Nanobody mutations at the surface of a bacterial sulfur carrier

The nanobody in this series covers a patch of strands and adjoining loops, along with the edge of a helix, on the bacterial molybdopterin synthase sulfur carrier subunit. The patch mixes hydrophobic and polar side chains with exposed backbone. All structures and binding effects described here are inferred by computation, not measured.

Target sequence: MPSAWIWSNCPCALIASSPPCQPRIRPPSPPAESVPTVWVPAPWRDKLTGGAAQVEVSGETVRQVIEALEAEYPGFRQRIIDAEQDRVRADIAVSVDGEISAEGLRRKVSAASEVHFLPAMSGG

Starting nanobody (VHH) sequence: DVQLVESGGGLVQPGGSLRLSCAASGFTISDYNMGWFRQAPGKEREFIGAIERGSGFAFYAVSEKGRFTISRDNSKNTLYLQMNSLRPEDTAVYYCAADDYEDFHLYSPKYWGQGTLVTVSS

Modelled complex:
Amino acid sequence: MPSAWIWSNCPCALIASSPPCQPRIRPPSPPAESVPTVWVPAPWRDKLTGGAAQVEVSGETVRQVIEALEAEYPGFRQRIIDAEQDRVRADIAVSVDGEISAEGLRRKVSAASEVHFLPAMSGG
Amino acid sequence: DVQLVESGGGLVQPGGSLRLSCAASGFTISDYNMGWFRQAPGKEREFIGAIERGSGFAFYAVSEKGRFTISRDNSKNTLYLQMNSLRPEDTAVYYCAADDYEDFHLYSPKYWGQGTLVTVSS
């Protein structure tokens, strides 16, 4: 049953003699369209996002997410993309929903995805 | 003094499951990034997955495709690796690793355990 009647508790409990509030009951609206959440590495926050630890941007691939980030917060592309090679920098790992792969900028991203950019040291 | 001691390795049949433990001493595991690596004979050491300090968010190499799960039990100061649907190619020495970098660093942890051998054979 996707439509749930939501009994709203009426604040008119502050009014001692008022009748019980009628709950506003209707089917829930479809959820608002979600967009990926990007988790910003701590060292980048002050410079790029004014301290925000997460931001929401659109995109269906890692490249699109990074370009959307750059449009809102200049400086992300330089930190993530090797401009000469047109690929994710070797010292950055990209996680989509907790999975790290070598797929790089073509990696698919869904509307509910959580994207992490992880400054990684070279493997020993 | 930081120490990591892996246990739970052994012989298991293909399709089986195994849970590895990493007992930590000298630090509180939630204050450290912690992870699992493995090295098969004649191969480079391979990252399996890690858990971020504080948050507990877990990251995995996509090659494991959800067969492996990392968890920690802060009350026992122990990291776990649950391995399911094991295959002969999972045969390796499995290592627990940790570091206290503020930024999450995946491939060069400071501290390593001695390893525990997992053999998957029919």

Residues are numbered sequentially along each chain, not by an antibody scheme. Each candidate carries one mutation in the binder and is compared with the baseline, the best design so far.

What follows from mutating tyrosine 107 to serine in CDR3?

Prediction: The candidate ranks about the same, so the baseline stands. Tyr107 rests against target Ala120 and Gly123, whereas serine hydrogen bonds to the backbone of target Ala120 and Ser122. The polar contacts may compensate for the missing ring.

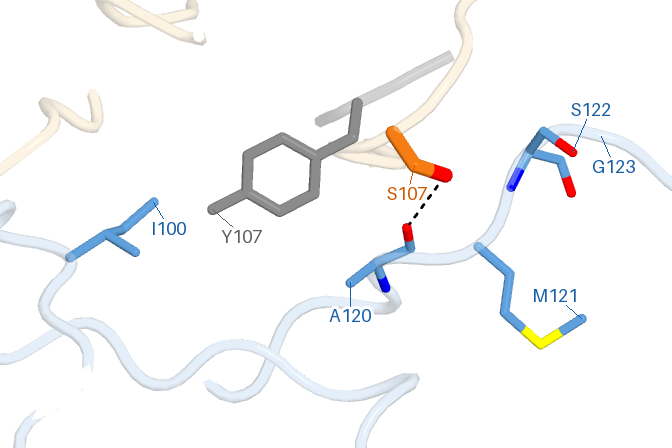
Tyrosine 107 to serine, with the old side chain in gray, the new one in orange and target residues, including Ala120, Ser122 and Gly123, in blue. The close-ups each come from a single predicted structure, whose polar contacts are dashed; the text follows the consensus of the predictions, so the two can differ.

How does the binder fare with serine 108 to lysine, also in CDR3?

Prediction: Affinity is expected to stay much the same, and serine is kept. Ser108 only grazes target Met121 and Ser122. With lysine the binder moves somewhat, and the long, charged side chain finds no lasting partner.

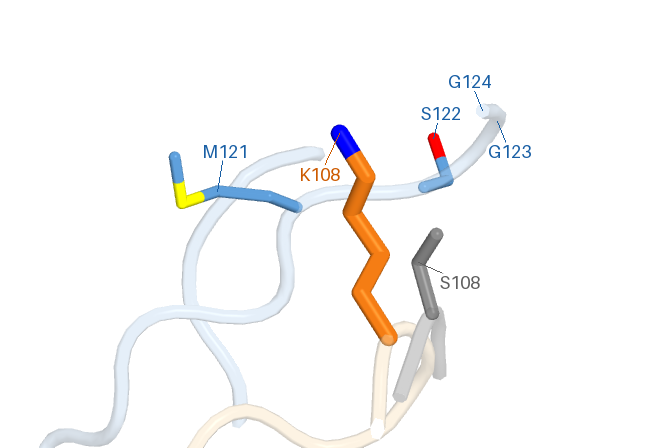
Serine 108 to lysine, beside target Met121 through Gly124.

In CDR2, what is the effect of phenylalanine 59 to serine?

Prediction: This candidate ranks far worse and is dropped. Phe59 lies against target Ser95, Ile100, His116 and Leu118, while the serine variant cannot be placed reliably on the target. A small polar side chain probably leaves this largely hydrophobic spot uncovered.

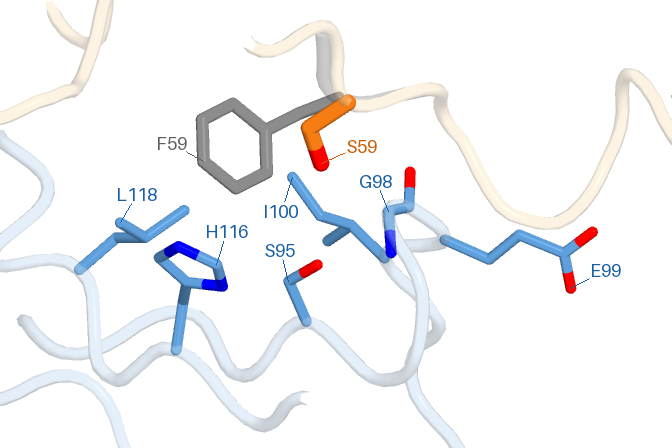
Phenylalanine 59 to serine, overlaid on the baseline pose near target Ser95, Ile100, His116 and Leu118.

What about phenylalanine 59 to tyrosine?

Prediction: The mutation is expected to reduce affinity greatly, so Phe59 stays. No dependable binding arrangement emerges to compare with the original ring's contacts. Tyrosine adds only a hydroxyl, which suggests that the site has little tolerance for extra length or polarity.

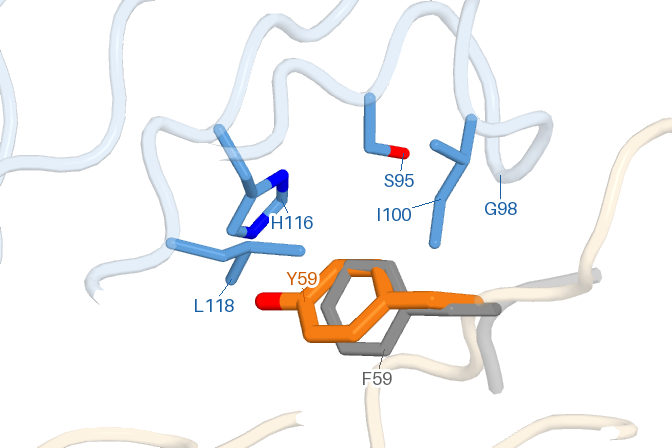
Phenylalanine 59 to tyrosine, with target Ser95, Ile100, His116 and Leu118.

Where does alanine 58 to leucine, in CDR2, leave the design?

Prediction: It ranks far better and becomes the baseline. Alanine and leucine both merely brush target Gly98, so direct contact does not explain the gain. Elsewhere, binder Lys65 gains packing and a salt bridge with target Glu99, and binder Asp103 trades contact with target Pro43 for a hydrogen bond to the backbone of target Ala42. Leucine may act indirectly, by changing how the binder sits.

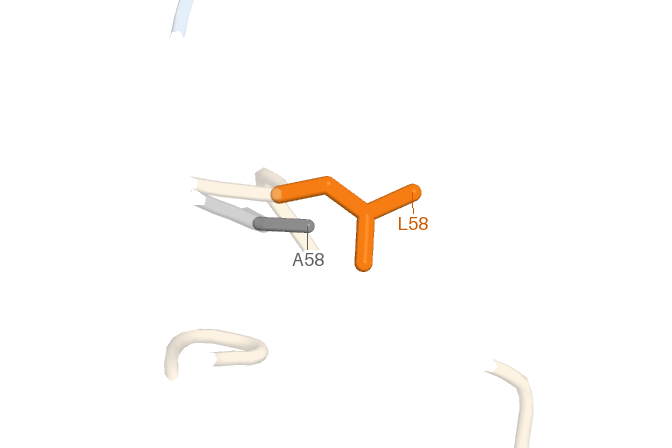
Alanine 58 to leucine, with no target residue near enough to be drawn.

With Leu58 in place, what does phenylalanine 57 to tryptophan do in CDR2?

Prediction: It is expected to reduce affinity and is not kept. Phe57 contacts target Gly98, Glu114 and His116. Tryptophan keeps the last two and reaches target Trp39 but leaves Gly98, an exchange that appears unfavorable.

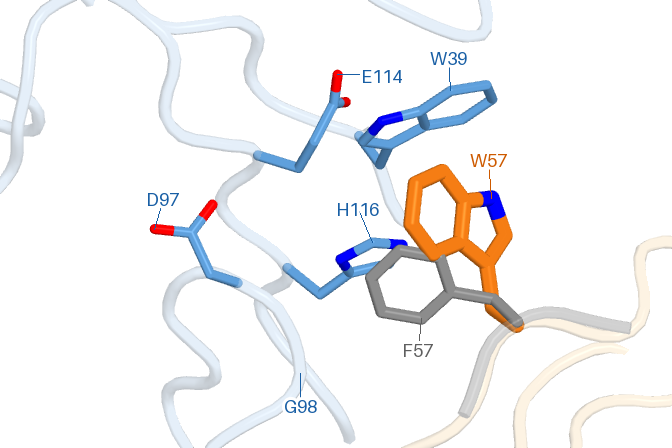
Phenylalanine 57 to tryptophan, among target Trp39, Gly98, Glu114 and His116.

How does phenylalanine 59 to tyrosine behave on the Leu58 baseline?

Prediction: Again it ranks far worse, and phenylalanine remains. This time tyrosine retains the contacts with target Ser95, Ile100, His116 and Leu118, and adds a hydrogen bond to His116. Taking the hydroxyl out of water and fitting it into the interface may cost more than that bond returns.

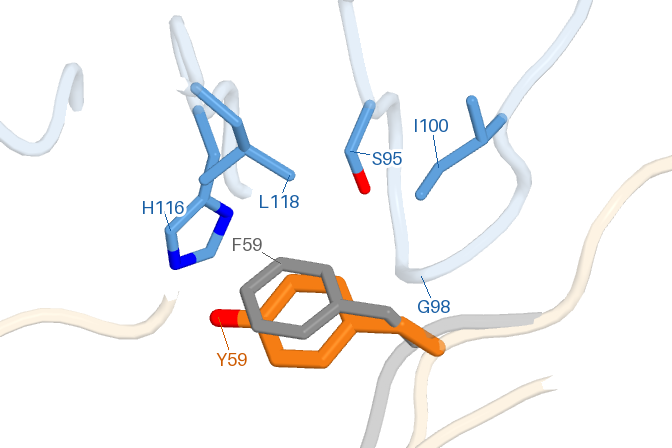
Phenylalanine 59 to tyrosine, surrounded by target Ser95, Gly98, Ile100, His116 and Leu118.

What happens with phenylalanine 57 to tyrosine?

Prediction: This mutation is expected to enhance affinity, and it joins Leu58 in the baseline. The ring stays against target Gly98 and His116, gives up Glu114, and gains a hydrogen bond to the Gly98 backbone. Binder Tyr107 also exchanges target Ala120 for Met121. The likely benefit is a hydroxyl that finds a backbone partner while the ring remains seated.

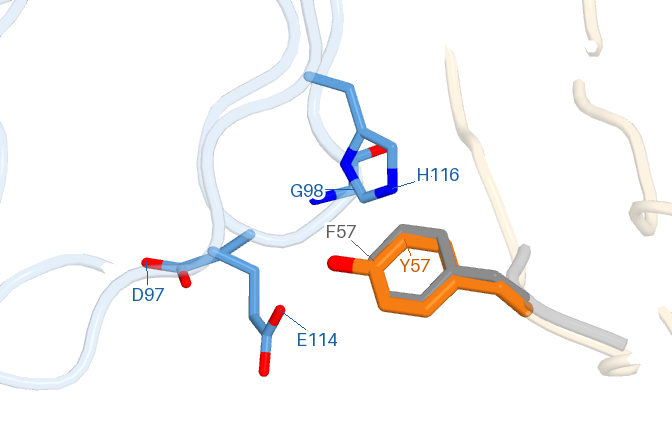
Phenylalanine 57 to tyrosine, with target Asp97, Gly98, Glu114 and His116.

From there, what comes of tyrosine 57 to threonine?

Prediction: The candidate ranks far worse and is set aside. Threonine loses the bond and packing with target Gly98 and scarcely reaches His116, so its hydroxyl seems to sit on too short a side chain. Binder Phe59 and Phe104 also lose target Ile100 and Leu118, respectively, although binder Tyr107 regains target Ala120.

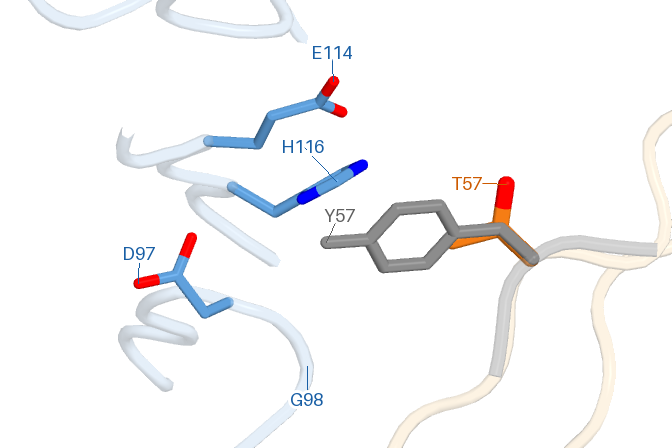
Tyrosine 57 to threonine, near target Gly98 and His116.

Back in CDR3, how does serine 108 to threonine compare?

Prediction: The ranking is essentially unchanged, and the baseline keeps serine. The binder repositions, and residue 108 swaps a faint contact with target Met121 for faint ones with Pro2, Ser3 and Trp5. Binder Phe37 meets target Trp5 and binder Tyr107 meets target Ala120, with no evident net benefit.

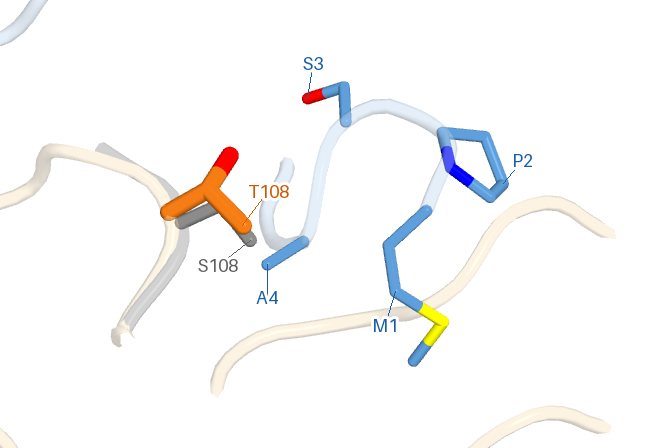
Serine 108 to threonine, with the old binder overlaid on the new pose beside target Met1 through Ala4.

And serine 108 to proline?

Prediction: Proline is expected to reduce affinity sharply and is rejected. Either residue makes only glancing contact with target Met121, so that contact offers no explanation. The binder does move, perhaps because proline restricts the CDR3 backbone in a way that lysine and threonine do not.

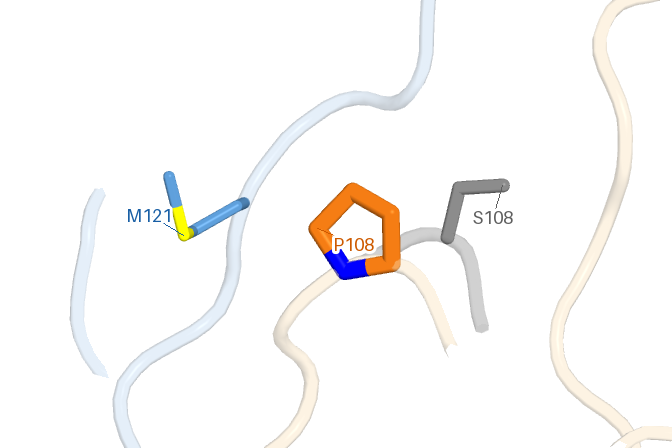
Serine 108 to proline, next to target Met121.

What results from leucine 106 to methionine in CDR3?

Prediction: The result ranks far worse, so Leu106 stays. Leucine nestles against target Ala93, Ile100 and Ala120 and shares a backbone hydrogen bond with Pro119. Methionine only skims Ala93 and Ile100. As the binder moves, its Val62 loses target Glu99, and its Asp103 loses packing with target Pro41 and Ala42. Leucine's branched shape seems to matter beyond hydrophobicity alone.

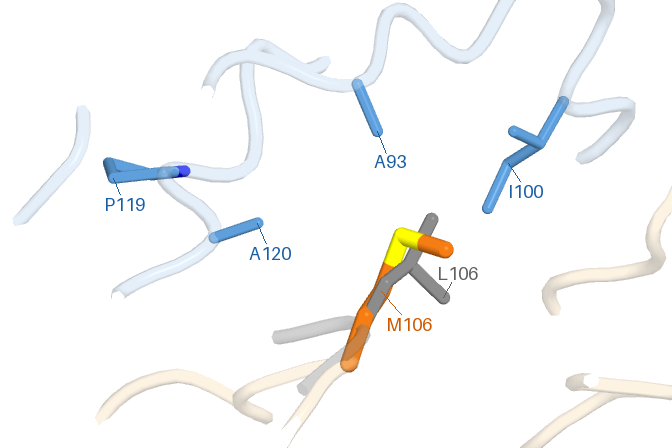
Leucine 106 to methionine, with target Ala93, Ile100, Pro119 and Ala120.

How does the design respond to aspartate 103 to phenylalanine in CDR3?

Prediction: It ranks far worse, and aspartate is retained. Asp103 sits against target Pro41 and Ala42 and hydrogen bonds to the Ala42 backbone. Phenylalanine contacts target Pro43 instead, the binder is displaced, and its His105 loses target Pro119. A carboxylate suits the exposed backbone amides at the start of a helix, which probably explains why a nonpolar ring substitutes poorly.

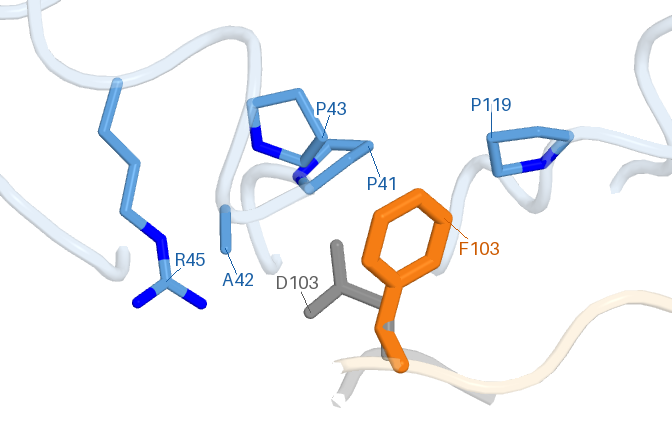
Aspartate 103 to phenylalanine, near target Pro41, Ala42, Pro43 and Arg45.

Returning to CDR2, what does phenylalanine 59 to asparagine bring?

Prediction: It is expected to reduce affinity and is not adopted. The contacts with target Ser95, Ile100, His116 and Leu118 give way to a different binding arrangement, in which asparagine touches target Ala90 and hydrogen bonds to its backbone. The milder penalty than for serine or tyrosine therefore does not show that asparagine fits the original site.

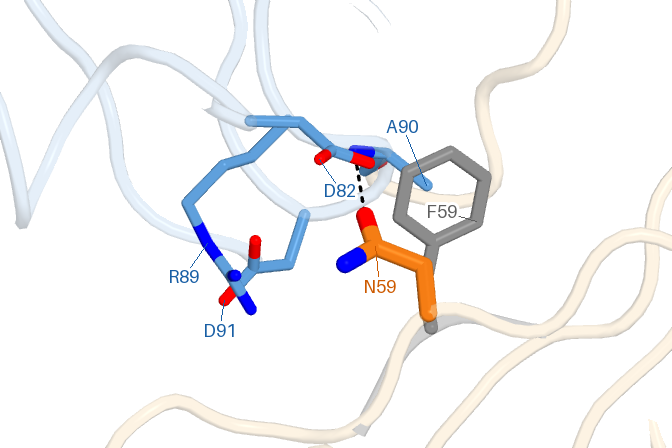
Phenylalanine 59 to asparagine, with the old binder overlaid on the new pose near target Arg89, Ala90 and Asp91.

Where does tyrosine 57 to histidine rank?

Prediction: It ranks far worse, leaving the baseline intact. Histidine contacts target Trp39 and hydrogen bonds to His116, but lacks tyrosine's hold on Gly98. Binder Val62, Leu106 and Tyr107 gain contacts with target Ile100, Leu118 and Ala120, respectively, yet these apparently cannot make up the loss.

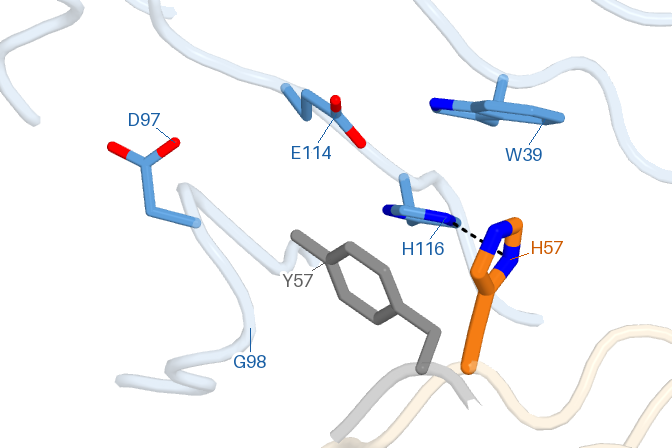
Tyrosine 57 to histidine, with target Trp39, Gly98 and His116.

What is the outcome of tyrosine 57 to arginine?

Prediction: Arginine is expected to reduce affinity substantially, and Tyr57 is kept. The complex is too uncertain for new contacts to be assigned. A flexible, charged chain plausibly cannot reproduce the ring's fit against target Gly98 and His116.

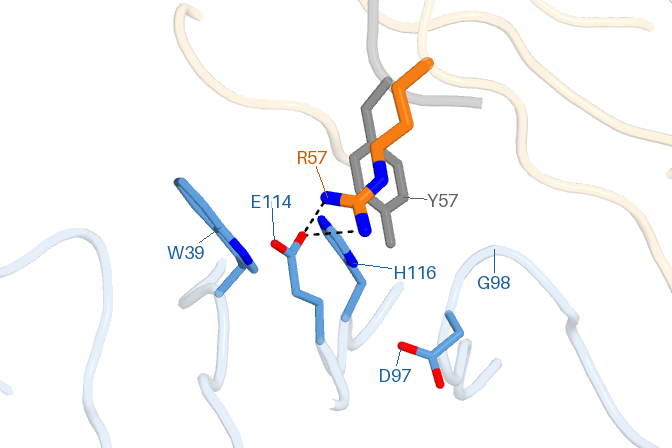
Tyrosine 57 to arginine, with target Asp97, Gly98, Glu114 and His116.

In CDR3, how does tyrosine 107 to tryptophan fare?

Prediction: This candidate ranks worse and is not carried forward. Tyr107 lies against target Pro119 and Met121, whereas tryptophan contacts Ala93 and Ala120. Neighboring binder Leu106 gains target Leu118 but loses Ala120 and its backbone bond to Pro119, while binder Val62 gains packing with target Ile100. The larger ring may crowd Leu106 out of position.

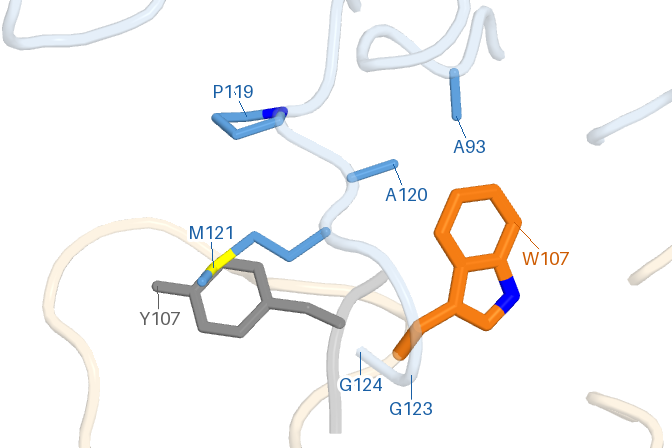
Tyrosine 107 to tryptophan, near target Ala93, Pro119, Ala120 and Met121.

What does phenylalanine 104 to glycine do in the same loop?

Prediction: It is expected to reduce affinity greatly, so Phe104 remains. The ring covers target Leu118, while glycine makes only marginal contact with Pro119. Binder Val62 gains packing with target Ile100, but binder Phe59 and Leu106 both lose it, and Leu106 also loses its backbone bond to target Pro119. Removing the ring and freeing the backbone probably loosens the surrounding hydrophobic cluster.

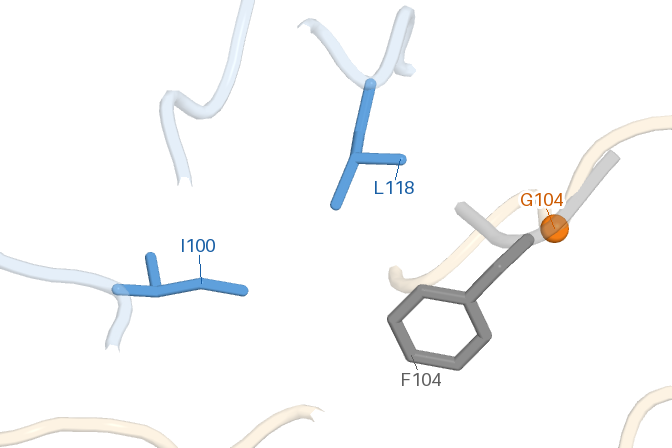
Phenylalanine 104 to glycine, with target Ile100 and Leu118.

The best design overall combines alanine 58 to leucine with phenylalanine 57 to tyrosine. It ranks far better than the start, and its interface is predicted with moderate confidence.

Final nanobody sequence: DVQLVESGGGLVQPGGSLRLSCAASGFTISDYNMGWFRQAPGKEREFIGAIERGSGYLFYAVSEKGRFTISRDNSKNTLYLQMNSLRPEDTAVYYCAADDYEDFHLYSPKYWGQGTLVTVSS

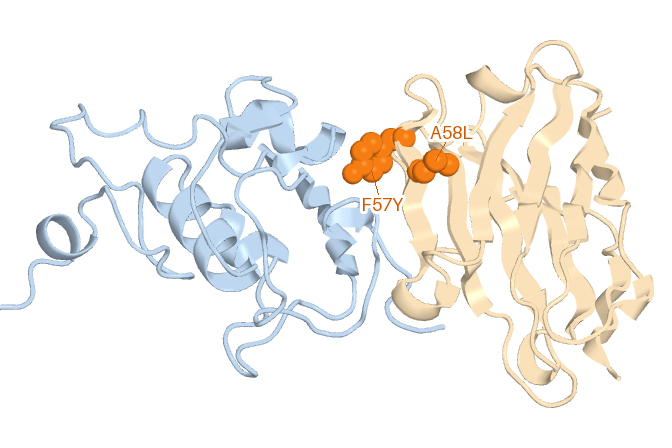
The whole final complex, with the target in pale blue, the binder in pale orange and the side chains that differ from the start as orange spheres.

For this target, the predictions favor a closely fitted hydrophobic center, with binder Phe59, Phe104 and Leu106 together covering target Ile100 and Leu118. Backbone hydrogen bonds flank it, joining binder Tyr60 to target Gly98 and Ile100, binder Val62 to target Ile100, and binder Leu106 to target Pro119. In the framework, binder Phe47 also touches target Ile100 and binder Lys65 pairs with target Glu99, though no candidate tests those positions.

Around that center, the predictions favor side chains that reach the target's backbone: tyrosine at binder position 57 for target Gly98, and aspartate at 103 for target Ala42. Leucine is strongly preferred to alanine at 58, apparently for indirect reasons. Binder positions 107 and 108 allow more latitude, with serine tolerated at 107 in the starting design, and lysine or threonine at 108.

The changes to avoid in the binder are polar groups at 59, methionine at 106, glycine at 104, phenylalanine at 103, tryptophan at 107, proline at 108, and replacements at 57 that give up contact with target Gly98. An extra hydrogen bond is no guarantee of a gain: the same added hydroxyl is expected to enhance affinity at 57 and to reduce it greatly at 59.